Client: A leucine on one strand of my target, a DUF5348 domain-containing protein from Eubacteriales, sits where both chains of my antibody Fv meet.

The target is: MKLGLCAEDAVTHNLTVVWTGLDAGELKEGEQLEIQVAGHWIEVELERDPDGGWSWRDLETGWSLKRTDVAPVSVRKIDA

The starting design is: VH: QITLKESGPTLVKPTQTLTLTCTFSGFSLKSSDDHDSWIRQPPGKALEWLASIFGNNLKIYNPSLKSRLTVTKDTSKNQVVLTMTNMDPVDTATYYCARMLGREQKYWGQGTLVTVSS VL: DIQMTQSPSSLSTSVGDRVTITCRASQDIEDFLAWYQQKPGKAPKLLIYDASGLQSGVASRFSGSGSGTDFTFTISSLQPEDVATYFCQQVYSFTTTFGQGTKLEIK

How do we judge swaps around it?

Consultant: Every effect I describe comes from a computed assessment of a predicted interface, so neither structures nor outcomes are measured. H: and L: mark the heavy and light chains, each numbered sequentially, and target residues have no prefix. Your leucine, Leu22, lies against H:His35, H:Phe54 and L:Val91.

Client: What comes of glycine in place of H:Asp33 in CDR-H1 and isoleucine in place of H:Leu58 in CDR-H2?

Consultant: A predicted gain, and this becomes the working design. The aspartate has no stable partner, whereas glycine grazes Val18, Leu22 and Ala24. Isoleucine keeps Leu5 and adds Ala7. Shedding a charge beside this nonpolar surface may help, but either swap could be responsible.

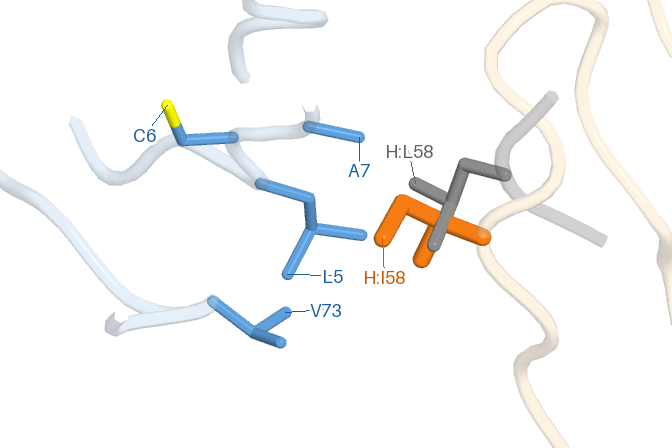
Isoleucine in place of H:Leu58 near Leu5 and Ala7, with the old side chain gray, the new orange and target residues blue. In every panel, a dashed line is a polar contact in that particular model; only those that persist from model to model count as bonds in the text.

Client: And valine in place of H:Gly55 in CDR-H2, with arginine in place of H:Met100 in CDR-H3?

Consultant: The calculation strongly disfavors this step. Neither original residue holds the target steadily, and the variant has no reliable pose, so contacts cannot explain it.

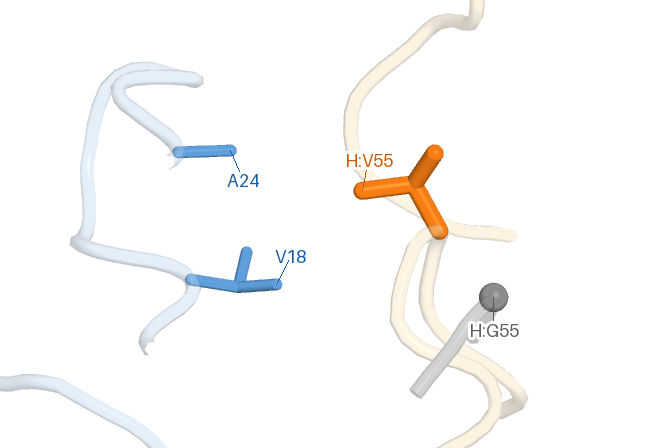
Valine in place of H:Gly55, with Val18 and Ala24.

Client: What about tryptophan in place of L:Phe32 in CDR-L1 and serine in place of L:Thr96 in CDR-L3?

Consultant: That is a predicted loss. Either ring rests on Gly21, and neither threonine nor serine engages the target, leaving the cause unclear.

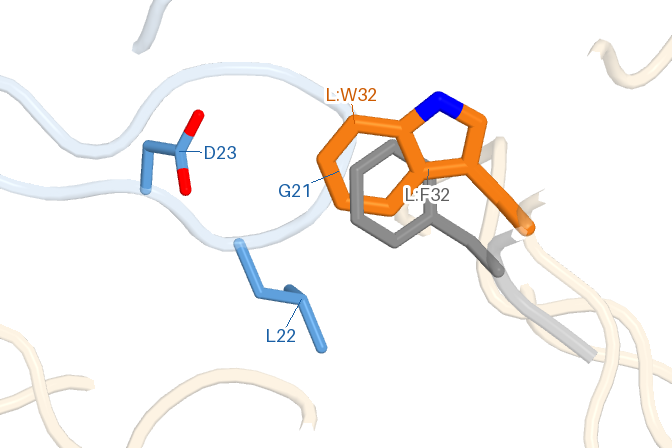
Tryptophan in place of L:Phe32, with Gly21, Leu22 and Asp23.

Client: Suppose we put glutamate in place of H:His35 in CDR-H1, serine in place of H:Ile60 in CDR-H2 and aspartate in place of L:Glu30 in CDR-L1?

Consultant: The calculation favors that, and all three join the working design. Glutamate lies against Leu22 as histidine does, while serine gives up a contact with Leu5. The shorter aspartate gains a hydrogen bond to the Met1 backbone. That may anchor the target's N-terminus, though its share is not isolated.

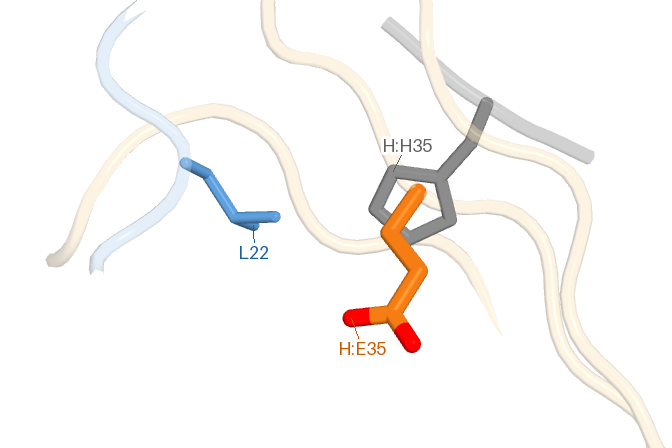
Glutamate in place of H:His35, beside Leu22.

Client: How about valine in place of H:Gly33, leucine in place of H:Ile58 and tyrosine in place of L:Phe32?

Consultant: A large predicted loss. Valine lacks glycine's light contact with Leu22 and Ala24, and leucine keeps Leu5 and Ala7 but misses Val73. Tyrosine covers Thr20 and Gly21 just as phenylalanine does, so the heavy-chain swaps seem the likelier cause.

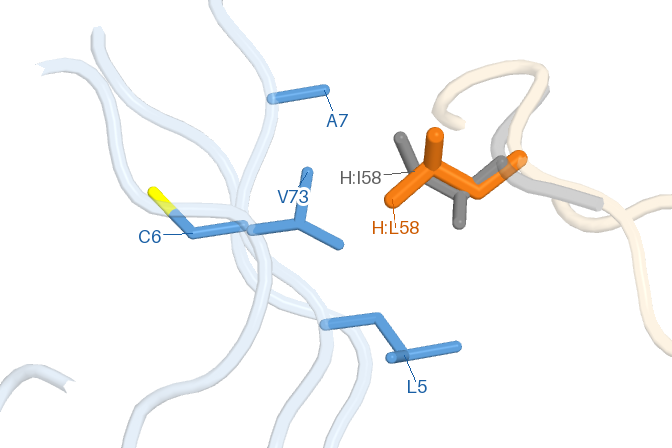
Leucine in place of H:Ile58, with Leu5, Ala7 and Val73.

Client: And asparagine in place of H:Gly33, tryptophan in place of H:Ile58 and, in CDR-L3, tyrosine in place of L:Phe94?

Consultant: Heavily disfavored, with no dependable pose. In the working design, L:Phe94 nestles among Leu3, Gly4, Leu5, Val18 and Trp19, where a hydroxyl might be hard to accommodate. All three swaps add bulk, so crowding is plausible.

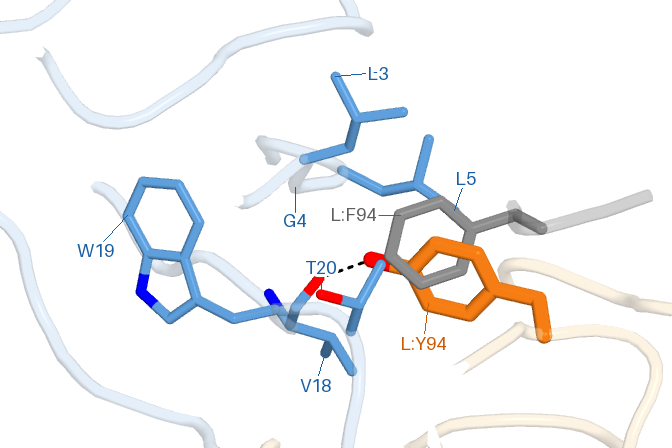
Tyrosine in place of L:Phe94, with Leu3, Leu5, Val18 and Trp19.

Client: What follows from tyrosine in place of H:Ser32 in CDR-H1, valine in place of H:Met100 and glutamate in place of L:Asp30?

Consultant: The prediction is a loss. Where serine only skims Ala24, tyrosine reaches Thr16 and Gly25 and hydrogen-bonds to Glu26. But valine retains little of methionine's packing against Leu22, H:Glu35 loses that leucine, and glutamate drops the Met1 bond. New peripheral contacts apparently fail to repay those losses.

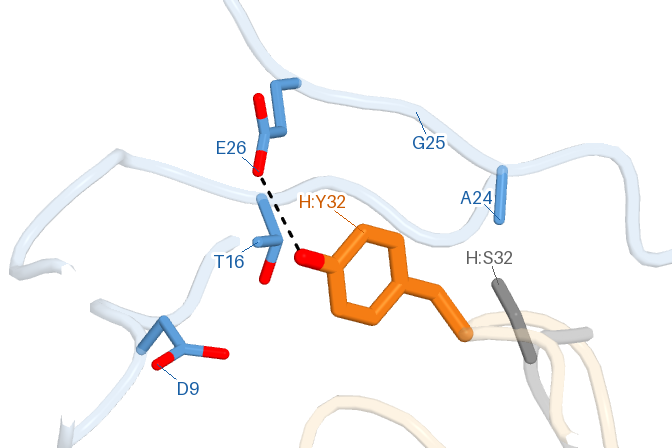
Tyrosine in place of H:Ser32, with Thr16, Gly25 and Glu26.

Client: Consider tyrosine in place of H:Glu35, with methionine in place of both H:Phe54 and H:Asn56 in CDR-H2.

Consultant: This step brings a large predicted loss and no trustworthy placement. It alters a neighbor of Leu22, removes the ring spanning Leu5, Val18 and Leu22, and replaces an amide bonded to the Leu5 backbone. Any of these could matter.

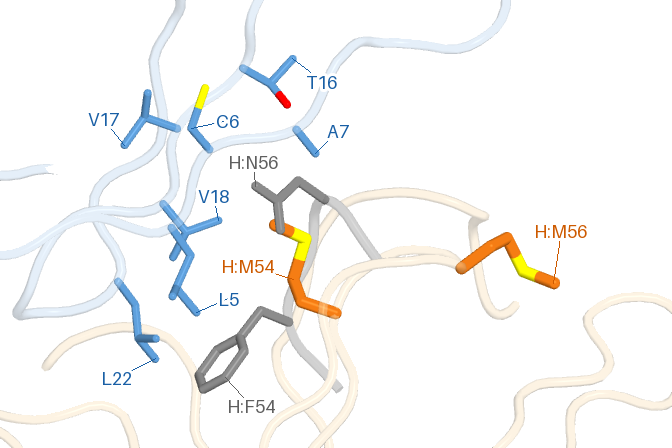
Methionine in place of H:Phe54 and H:Asn56, laid onto the earlier pose near Leu5, Val18 and Leu22.

Client: What of threonine in place of H:Ser32 and serine in place of L:Asp30?

Consultant: The calculation is essentially indifferent, so the working design stands. The faint Ala24 contact and the aspartate's bond to Met1 both disappear, which suggests that this bond is dispensable.

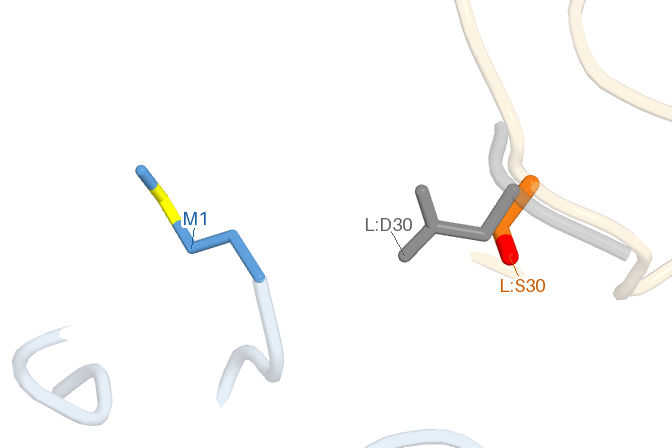
Serine in place of L:Asp30, near Met1.

Client: And serine in place of H:Gly33, histidine in place of H:Phe54 and aspartate in place of H:Asn56?

Consultant: Strongly disfavored by the calculation, with the pose left uncertain. All three bring more polarity toward the greasy patch of Leu5, Val18 and Leu22, and aspartate's side chain cannot donate asparagine's hydrogen bond. A chemical mismatch is my inference.

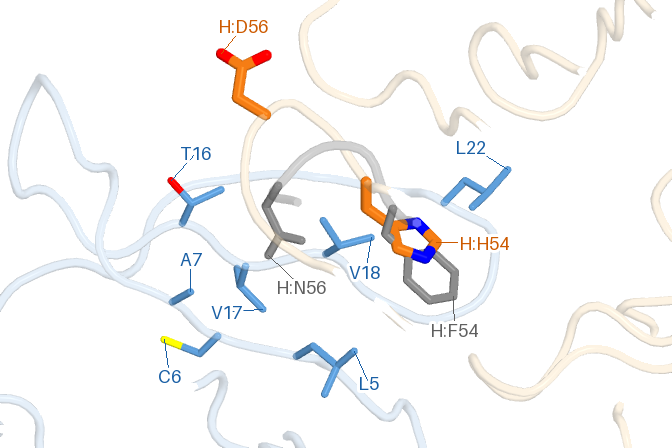
Histidine in place of H:Phe54 and aspartate in place of H:Asn56, with Leu5, Val18 and Leu22.

Client: How does tyrosine in place of H:Asn56 fare with aspartate in place of L:Tyr92 in CDR-L3?

Consultant: The predicted loss is large, and the pose moves. L:Tyr92 lies against Leu3 and Thr20 and hydrogen-bonds to Met1 and Thr20, whereas aspartate merely brushes Thr20 and Gly21. The new tyrosine meets Asp9 and Val11 instead of Leu5 and Val18. Both chains seem to lose their footing.

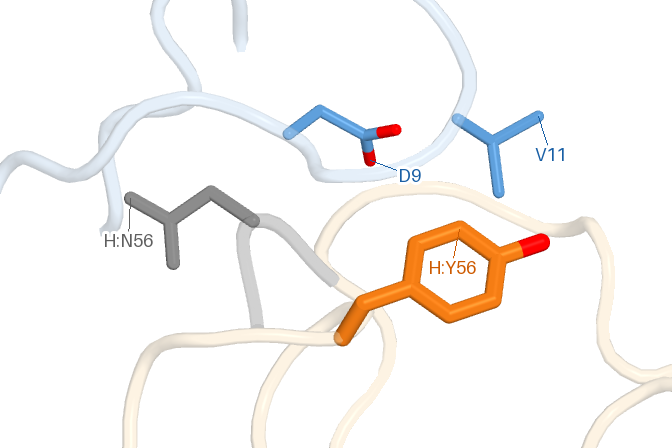
Tyrosine in place of H:Asn56 near Asp9 and Val11, with the old binder laid onto the new pose.

Client: What about asparagine in place of H:Phe54 and methionine in place of L:Phe32?

Consultant: The calculation sharply disfavors the pair and settles on no convincing pose. One ring leaves the patch around Val18 and Leu22, and the other leaves Thr20 and Gly21. A small amide and a flexible chain probably substitute poorly for those broad faces.

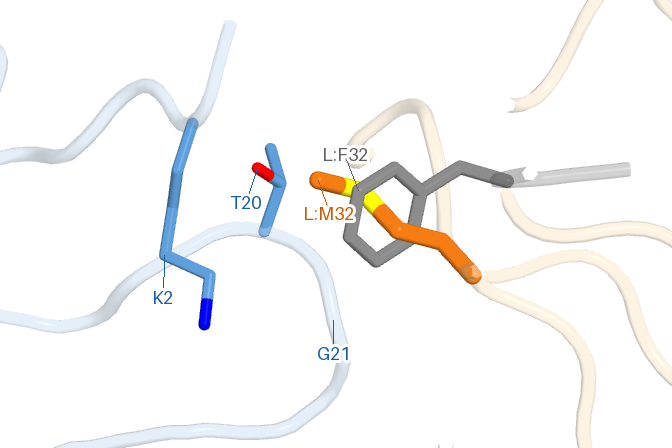
Methionine in place of L:Phe32, with Lys2, Thr20 and Gly21.

Client: And valine in place of H:Gly55, plus glycine in place of L:Asp31 and tryptophan in place of L:Phe32 in CDR-L1?

Consultant: A predicted gain, so all three enter the working design. The larger ring keeps Thr20 and Gly21 and extends to Lys2. Valine grazes Ala24 instead of Val18, and L:Gly31, like the aspartate, has no steady partner. Meanwhile H:Asn56 moves its bond from the backbone of Leu5 to that of Val17. Both the valine and the tryptophan appear in disfavored steps too, so their surroundings probably matter.

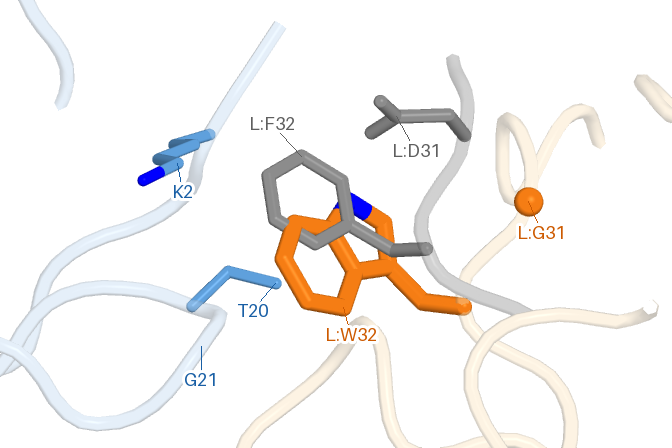
Tryptophan in place of L:Phe32 and glycine in place of L:Asp31, with Lys2, Thr20 and Gly21.

Client: Suppose we use glutamate in place of H:Asp34 in CDR-H1 and lysine in place of H:Asn56?

Consultant: The prediction hardly moves, and neither is kept. Glutamate touches Leu22 more lightly, and lysine trades the Val17 bond for contact with Thr16, so that bond also looks replaceable.

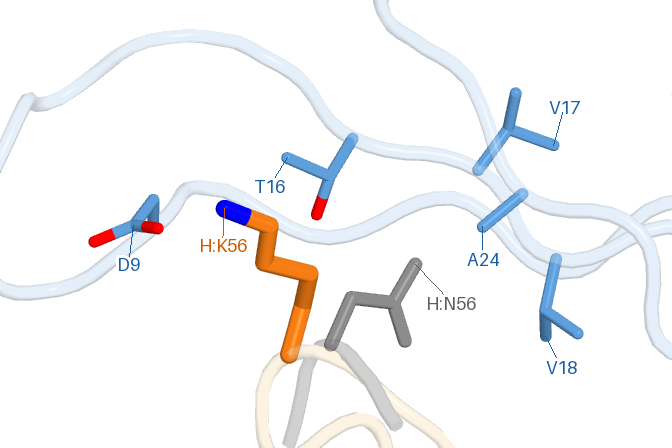
Lysine in place of H:Asn56, with Thr16, Val17 and Val18.

Client: What about arginine in place of H:Met100 and serine in place of H:Gln105, both in CDR-H3?

Consultant: No appreciable change is predicted, so the working design stays. Arginine lies against Leu22 as methionine does, perhaps through its hydrocarbon stem, and neither glutamine nor serine holds the target. H:Val55 and H:Arg100 coexist here, so their earlier large loss appears to depend on the background.

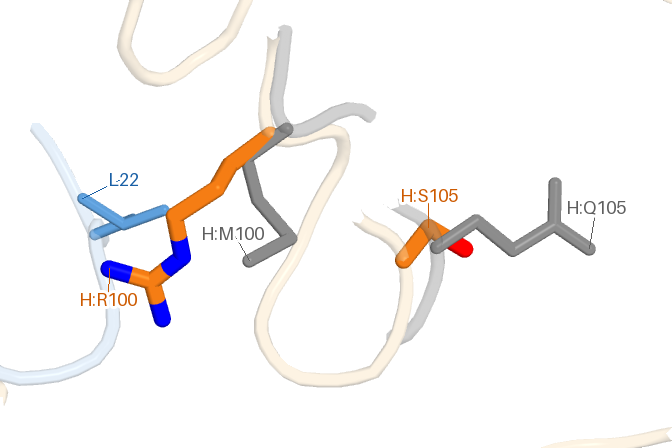
Arginine in place of H:Met100 and serine in place of H:Gln105, with Leu22.

Client: Which design comes out best overall?

Consultant: The one carrying H:Gly33, H:Glu35, H:Val55, H:Ile58, H:Ser60, L:Asp30, L:Gly31 and L:Trp32. It is a large predicted gain over the start, with a confidently modelled interface.

Its sequence is: VH: QITLKESGPTLVKPTQTLTLTCTFSGFSLKSSGDEDSWIRQPPGKALEWLASIFVNNIKSYNPSLKSRLTVTKDTSKNQVVLTMTNMDPVDTATYYCARMLGREQKYWGQGTLVTVSS VL: DIQMTQSPSSLSTSVGDRVTITCRASQDIDGWLAWYQQKPGKAPKLLIYDASGLQSGVASRFSGSGSGTDFTFTISSLQPEDVATYFCQQVYSFTTTFGQGTKLEIK

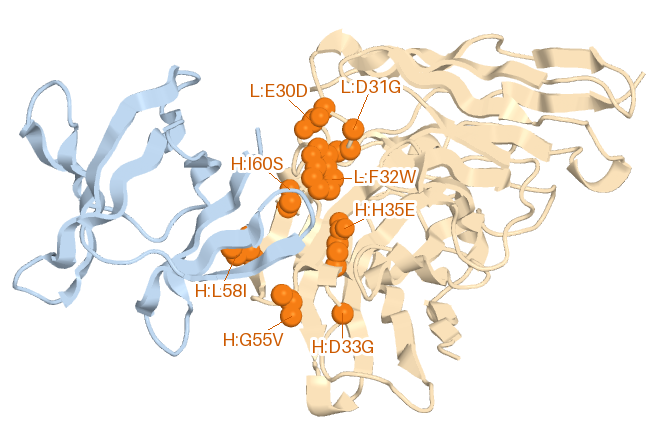
The whole final complex, with the target pale blue, the binder pale orange and side chains that differ from the start as orange spheres.

Client: So what does this target want from a binder?

Consultant: The predictions favor nonpolar cover for its strands: H:Phe54 over Val18 and Leu22, branched H:Ile58 along Leu5 to Ala7, and L:Phe94 across Leu3 to Leu5, Val18 and Trp19. They also favor aromatics, L:Trp32 and L:Tyr92, by the N-terminus and the loop at Thr20 and Gly21. H:Asp34, H:Glu35 and a long side chain such as H:Met100 surround Leu22, while H:Arg103, never varied, forms a salt bridge with Asp23.

The things to avoid are replacing H:Phe54, enlarging H:Gly33 and stripping rings from L:32 or L:92. Each accompanies large predicted losses, though always alongside other swaps. Individual hydrogen bonds from L:Asp30 and H:Asn56 appear easier to give up than the central packing.